Interviewer: The target is a DUF2188 domain-containing protein from Methylocystaceae: MAIETIHIVLTWSADKRGKLRAETPMKFNTAAEAKSRAERAESRFAGVVALSQGYDVDTEQADENPVVLFRAGRTPAEFDD

The starting nanobody, numbered sequentially, is: EVQLVESGGRLVRTGGSLRLSCAASGFTFRGAIIGWFRQAPGKEREVVAAIIVAGSLAWHADFVKGRFTISRDNAKNTVYLQMNSLKPEDTAVYYCAAFLLLHGSPDGDGIYWGQGTQVTVSS

Computed backbone of the complex, before any changes:
């Protein structure tokens, strides 16, 4: 079993009509870096999410749902519980 | 060598449908985030939809919600964008991109782009 993990930050801006516009995703080396970047980005964007996704390279299957490291503001419904 | 090859872009009429494909090679497909972007003349490149390939979590821009769907086929190392109810405003070059880096760099380190495929929606 060999687990590889990716850590990402997603941000959304609001346009003049208040609609959400996704920004380019960012990848990070560690969960801590992704979480910290999302925390710092909260005040500059309408919404932010930091998450980690693991997957087993030997079986080529995702082992688990993504882990949400930080979430704030307005995010798309796909990220609702 | 990392390669992303988009296909499927063409001229379609308003209200039509189109499926774009992004064939990926040269990297571990399930370790990627893959997204569709578009750029219309005179506009900045914008996110259309993206998917975490290892799972099934995907998200779509508000301007395409309900009309476009991102999906993947792990057996073919391919990501798709199904585009329905097309409007002239959807006319753009569509790019797929893979995010493979282990660190976040806003200047694009570890972001790999395809060459793009033109979608034109006529009135």
């Amino acid at each position: 079993m060999a687990i590889e993990t990716i850590h990402i930050v997603l941000t959304w801006s609001a346009d003049k009509r208040g609609k959400l516009r996704a920004e380019t995703p960012m990848k990070f080396n560690t969960a801590a870096e992704a979480k910290s970047r999302a925390e710092r980005a909260e005040s500059r964007f309408a919404g932010v999410v930091a998450l980690s996704q693991g997957y087993d390279v030997d079986t080529e299957q995702a082992d688990e749902n993504p882990v949400v490291l930080f979430r704030a503001g307005r995010t798309p419904a796909e990220f609702d519980d | 060598e990392v390669q992303l090859v988009e296909s499927g872009g063409r001229l379609v009429r308003t209200g039509g449908s189109l499926r774009l494909s992004c064939a990926a090679s040269g990297f571990t497909f399930r370790g990627a985030i893959i997204g569709w972007f578009r750029q219309a003349p005179g506009k900045e490149r914008e996110v259309v939809a993206a998917i975490i390939v290892a799972g099934s979590l995907a998200w779509h821009a508000d301007f395409v919600k309900g009309r476009f769907t991102i999906s993947r086929d792990n057996a073919k190392n391919t990501v798709y964008l199904q585009m329905n109810s097309l409007k002239p405003e959807d006319t753009a070059v569509y790019y797929c991109a893979a995010f493979l880096l282990l660190h976040g760099s806003p200047d694009g380190d570890g972001i790999y782009w395809g060459q793009g495929t033109q979608v034109t929606v006529s009135s």

Designer: All structures and binding effects here are computed predictions, not measurements.

Interviewer: What do binder mutations G31R in CDR1, and I52V and L57W in CDR2, do? G31 grazes target I6 and Y55, I52 meets target L51 and Q53, and L57 meets target P66 and F79.

Designer: They are predicted to weaken binding. No reliable pose emerges to explain why.

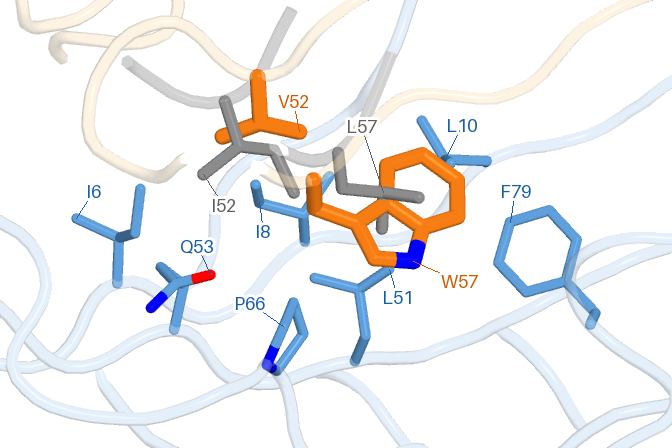
L57W and I52V near target L51, Q53, P66 and F79, with old side chains gray, new ones orange and target residues blue. Each close-up shows one of several predicted models, with close polar atoms joined by dashes; the text follows the consensus of the predictions, so the two can differ.

Interviewer: And H103K in CDR3, where histidine brushes target K27?

Designer: It is computed to be favorable and becomes the incumbent. The pose shifts: K103 lies against target E4 with a backbone hydrogen bond, and binder L101 reaches target I6. These gains may outweigh lost packing against target E60, L51 and P66.

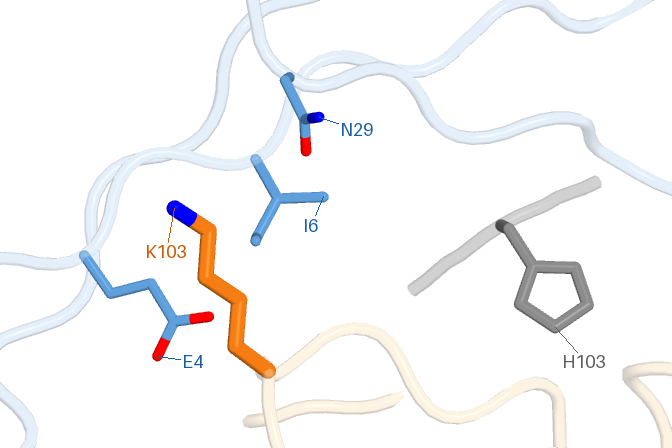
H103K near target E4, I6 and N29, with the old binder overlaid on the new pose.

Interviewer: What about G108D, at a CDR3 position without lasting target contact?

Designer: Predicted binding hardly changes, so the incumbent stays. The aspartate finds no steady partner either.

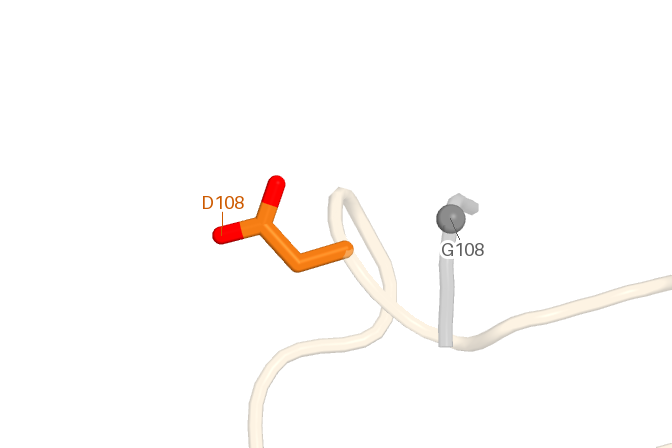
G108D, with no target residue close enough to draw.

Interviewer: Next come G55S in CDR2, and F99L and K103P in CDR3. G55 skims target Q53, F99 meets target P25 and K27, and K103 holds target E4.

Designer: The candidate roughly ties by the score and is set aside. Serine hydrogen-bonds to target Q53, perhaps offsetting lost backbone bonds to target E4 and E78. L99 keeps target P25.

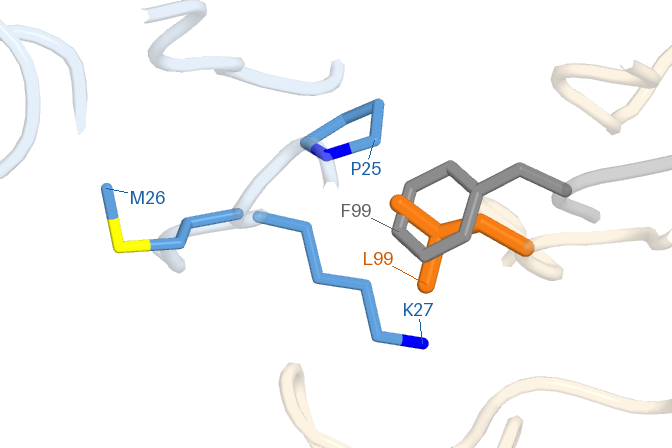
F99L beside target P25, M26 and K27.

Interviewer: How about G55T, L102W and I111S? The old residues touch target Q53 (lightly), Y55 and T24, respectively.

Designer: They are computed to be strongly unfavorable, with no dependable pose. Tryptophan might crowd its site and serine might sacrifice nonpolar packing, but neither effect is isolated.

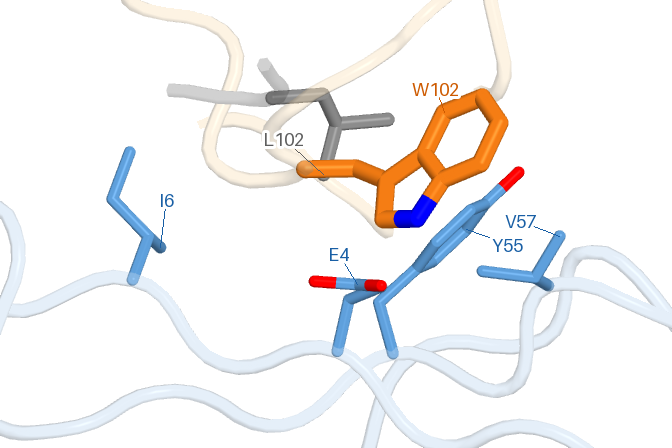
L102W near target E4, I6, Y55 and V57.

Interviewer: And I34M in CDR1 with S56G in CDR2? Neither original residue steadily touches the target.

Designer: The pair is predicted to strengthen binding and is kept. Both positions remain out of steady contact, so the effect is presumably indirect, perhaps through loop shape. Binder L57 regains target P66, while K103 loses its bond to target E4.

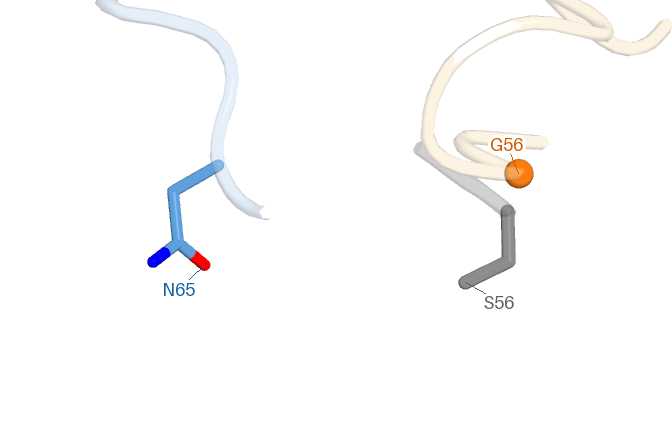
S56G near target N65.

Interviewer: What does A54V do in CDR2, where alanine rests against target Q53?

Designer: It is computed to be about neutral, so alanine stays. Valine adds target Y55 and A62, and binder R30 forms a salt bridge with target E60, yet these contacts bring no clear gain.

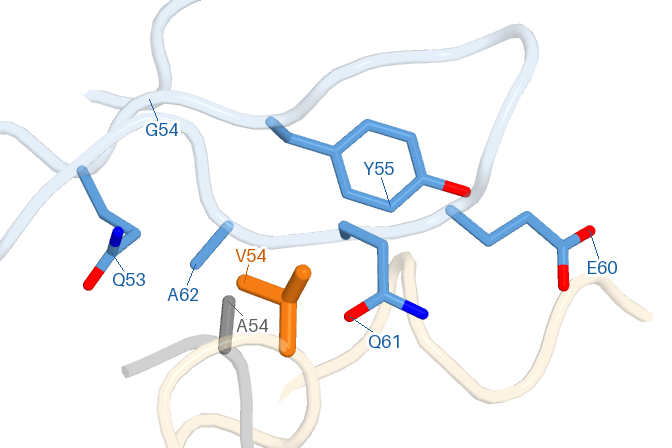
A54V among target Q53, Y55, E60 and A62.

Interviewer: Consider A32S, G55N and F99L. A32 in CDR1 has no steady partner, G55 skims target Q53, D63 and E64, and F99 meets target P25.

Designer: This candidate is inferior by the score. N55 settles against target E64, L99 keeps target P25, and binder L57 trades target P66 for E78. CDR2 may be seated less well.

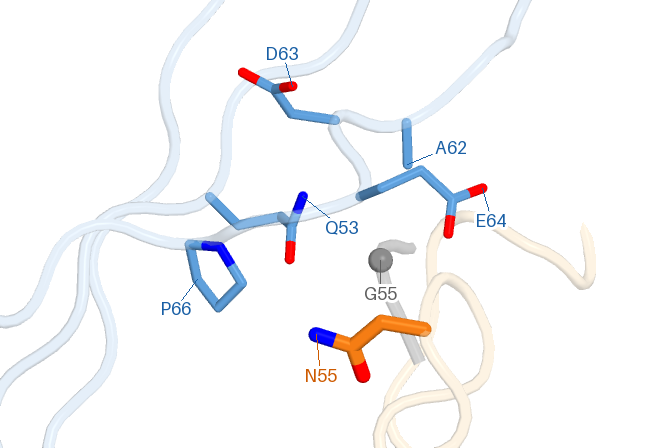
G55N near target Q53, D63, E64 and P66.

Interviewer: What of A54I, F99L and D109N? A54 touches target Q53, F99 target P25, and D109 in CDR3 just reaches target K27.

Designer: Binding is predicted to weaken. Isoleucine adds target Y55 and A62, and the other two contacts change little. Binder L57 loses target P66, which may contribute.

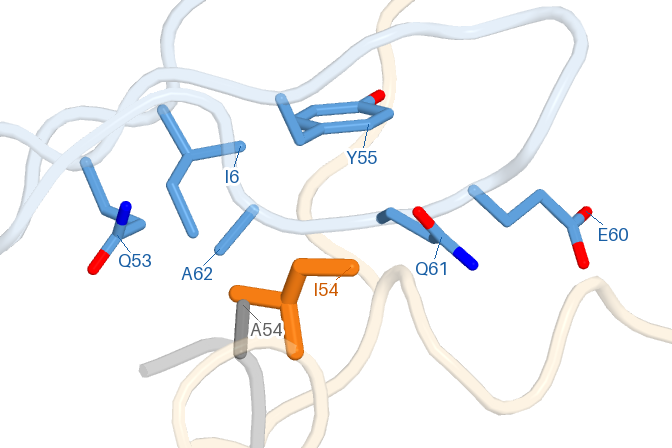
A54I among target Q53, Y55 and A62.

Interviewer: And G55N alone, replacing the glycine beside target Q53, D63 and E64?

Designer: It is far inferior by the score. Asparagine hydrogen-bonds to the backbone of target E64, but the pose shifts. Binder R30, I33 and A54 lose contacts with target E60, P25 and Q53, respectively. In this background, the new bond apparently comes at the expense of the wider fit.

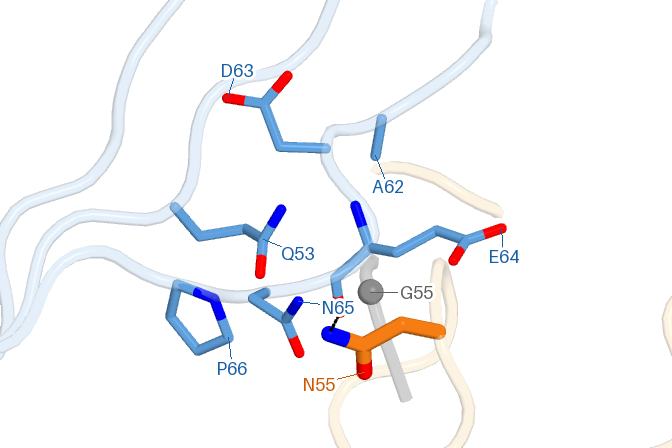
G55N near target Q53, D63, E64 and N65.

Interviewer: How do P106N, G108D and D109N fare in CDR3? Of the originals, only D109 even grazes the target, at K27.

Designer: They are computed to be favorable and carry forward. In a shifted pose, N106 hydrogen-bonds to target N29 and touches target E33. N109 lies along target M26 and K27, bonding to the latter's backbone, while D108 remains unpartnered. Amides both donate and accept hydrogen bonds, which may suit this strand, though no single mutation can take the credit.

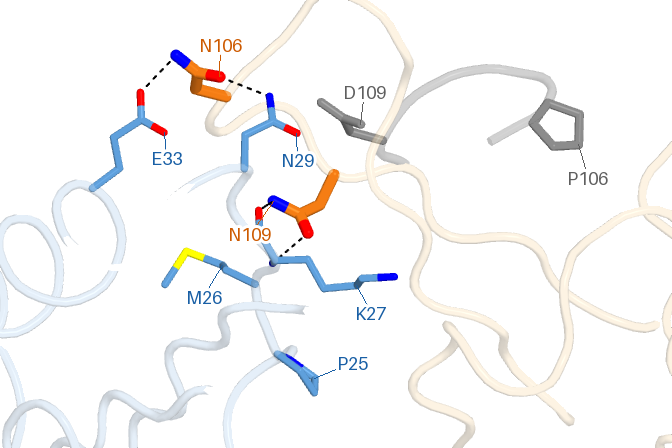
D109N and P106N near target M26, K27, N29 and E33, with the old binder overlaid on the new pose.

Interviewer: What about G31R, L100W and I111V? G31's backbone now bonds to target K27, L100 brushes that lysine, and I111 meets target T24.

Designer: They are predicted to weaken binding greatly, leaving no trustworthy pose. Bulk and positive charge near target K27 are possible causes.

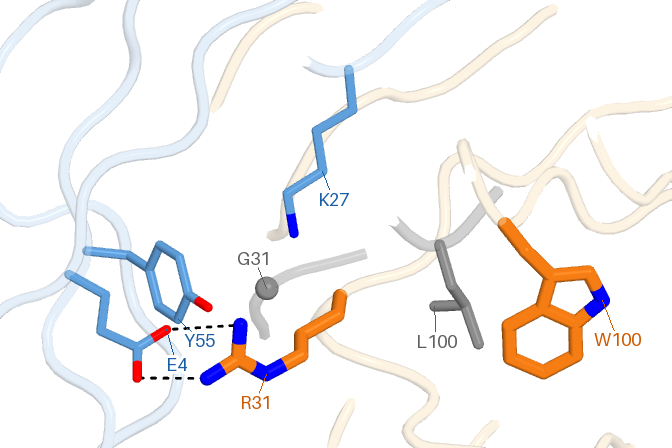
G31R and L100W near target E4, K27 and Y55.

Interviewer: And A54V, G55N and F99L together? A54 now meets target Y55, G55's backbone bonds to target D63, and F99 covers target T24 and P25.

Designer: This candidate is superior by the score and becomes the incumbent. V54 contacts target Y55, Q61 and A62, N55 hydrogen-bonds to target Q53, and L99 meets target P25 and M26. As the pose shifts, binder R30 returns to target E60, and framework D62 pairs backbones with target L20. None of these mutations belonged to an improvement earlier, so their value probably depends on each other or on the altered CDR3.

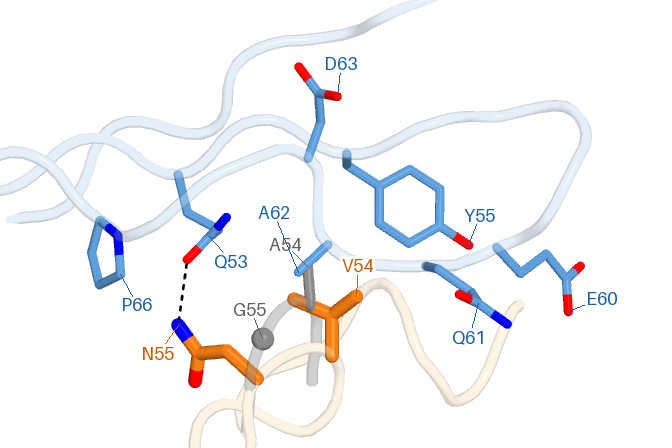
A54V and G55N among target Q53, Y55, Q61 and A62.

Interviewer: Take R30Q, V54I and D107E. R30 in CDR1 bonds to target E60's backbone, V54 meets target Y55, Q61 and A62, and D107 in CDR3 skims target K27.

Designer: The combination is computed to be highly unfavorable. Q30 loses that bond, perhaps for lack of reach, and E107 has no steady partner. I54 gains target Q53 as binder N55 stops packing there, suggesting crowding.

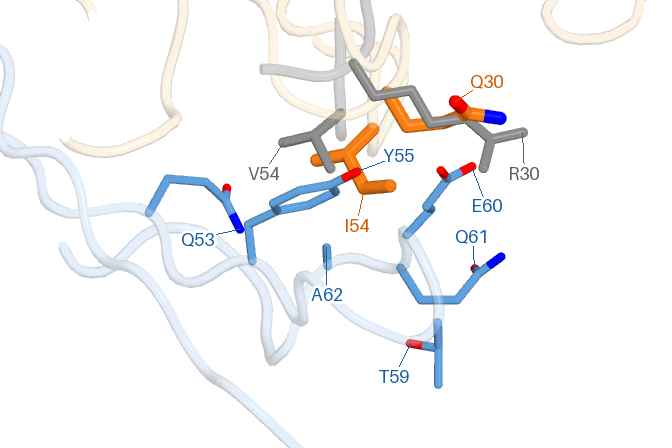
V54I and R30Q near target Q53, Y55, E60 and A62.

Interviewer: What follows from N55H, L100Q and N106Q? N55 bonds to target Q53, and the backbones of L100 and N106 bond to target K27.

Designer: Predicted binding weakens sharply. Without a credible pose, the contacts cannot tell us why.

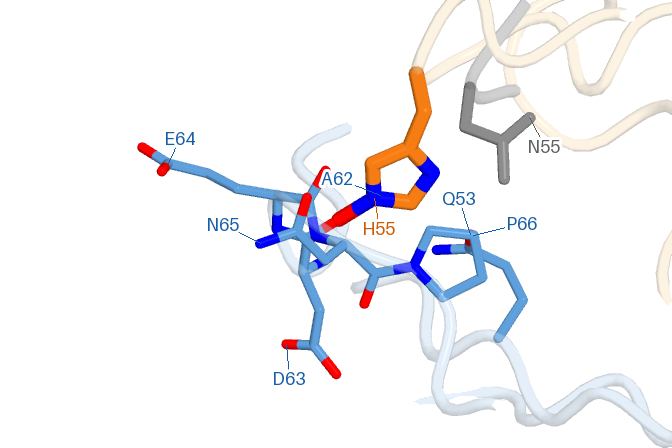
N55H near target Q53, D63 and E64.

Interviewer: And I33M in CDR1 with A58Y in CDR2? I33 sits against target I8 and P25, while A58 grazes target E78.

Designer: The pair is inferior by the score. Methionine adds target L10 and tyrosine gains nothing. Binder D62 loses its backbone pairing with target L20, and L101 loses target K27, so the larger residues may disturb the fit.

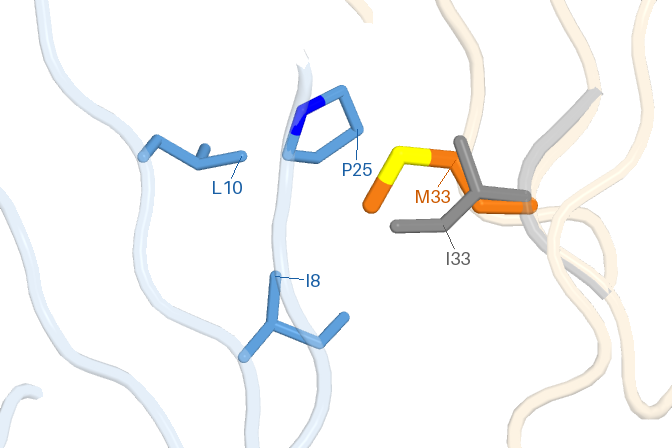
I33M beside target I8, L10 and P25.

Interviewer: How about L99V, L101Y and S105Y in CDR3? L99 meets target P25 and M26, L101 spans target I6 and K27, and S105 hydrogen-bonds to that lysine.

Designer: They are predicted to weaken binding substantially. V99 keeps its partners, but Y101 loses target I6 and Y105 merely brushes target R37. Binder L102 also leaves target E4 and I6, suggesting that the tyrosines displace the loop.

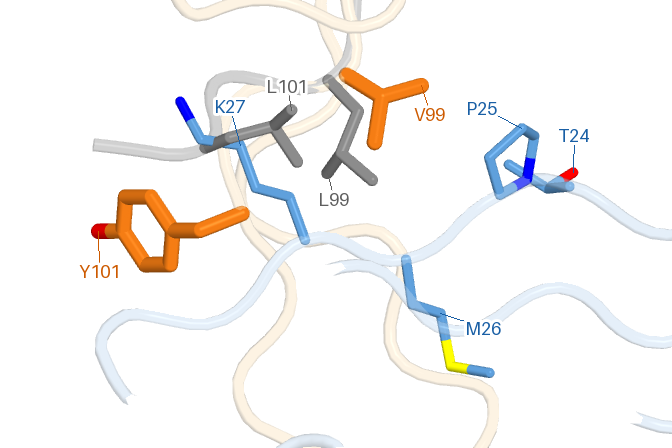
L101Y and L99V near target P25, M26 and K27, with the old binder overlaid on the new pose.

Interviewer: Which design is best overall?

Designer: The one carrying I34M, A54V, G55N, S56G, F99L, H103K, P106N, G108D and D109N. It is far superior to the start by the score, with a confidently predicted interface: EVQLVESGGRLVRTGGSLRLSCAASGFTFRGAIMGWFRQAPGKEREVVAAIIVVNGLAWHADFVKGRFTISRDNAKNTVYLQMNSLKPEDTAVYYCAALLLLKGSNDDNGIYWGQGTQVTVSS

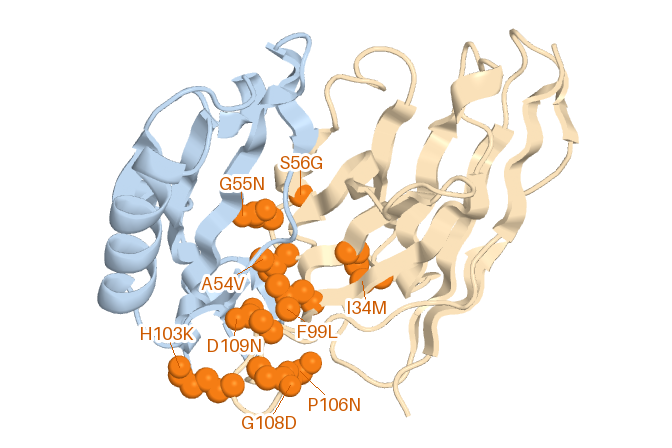
The final complex, with the target pale blue, the binder pale orange and changed side chains as orange spheres.

Interviewer: What does this target want from a binder?

Designer: The predictions favor nonpolar coverage of its strands: binder I33 and I52 on target I8, W59 on target L10 and W12, V54 on target Y55, and L101 and L102 on target I6. On its loops, binder L57 and W59 cover target F79, L99 target P25, and I111 target T24.

They also favor polar anchors: a long arginine at binder position 30 reaching target E60's backbone, and asparagines at 55 and 109 bonding to target Q53 and K27. Binder S105 and the CDR3 backbone also hold that lysine, and K103's backbone holds target E4. Framework E46 and K65 form salt bridges with target R21 and E78, while D62 bonds to target L20.

They disfavor combinations that shorten binder R30, put arginine at 31 or add large aromatics to CDR3, although those effects are not isolated. Extra contacts alone are a poor guide, and asparagine at 55 is favored only in a suitable sequence context.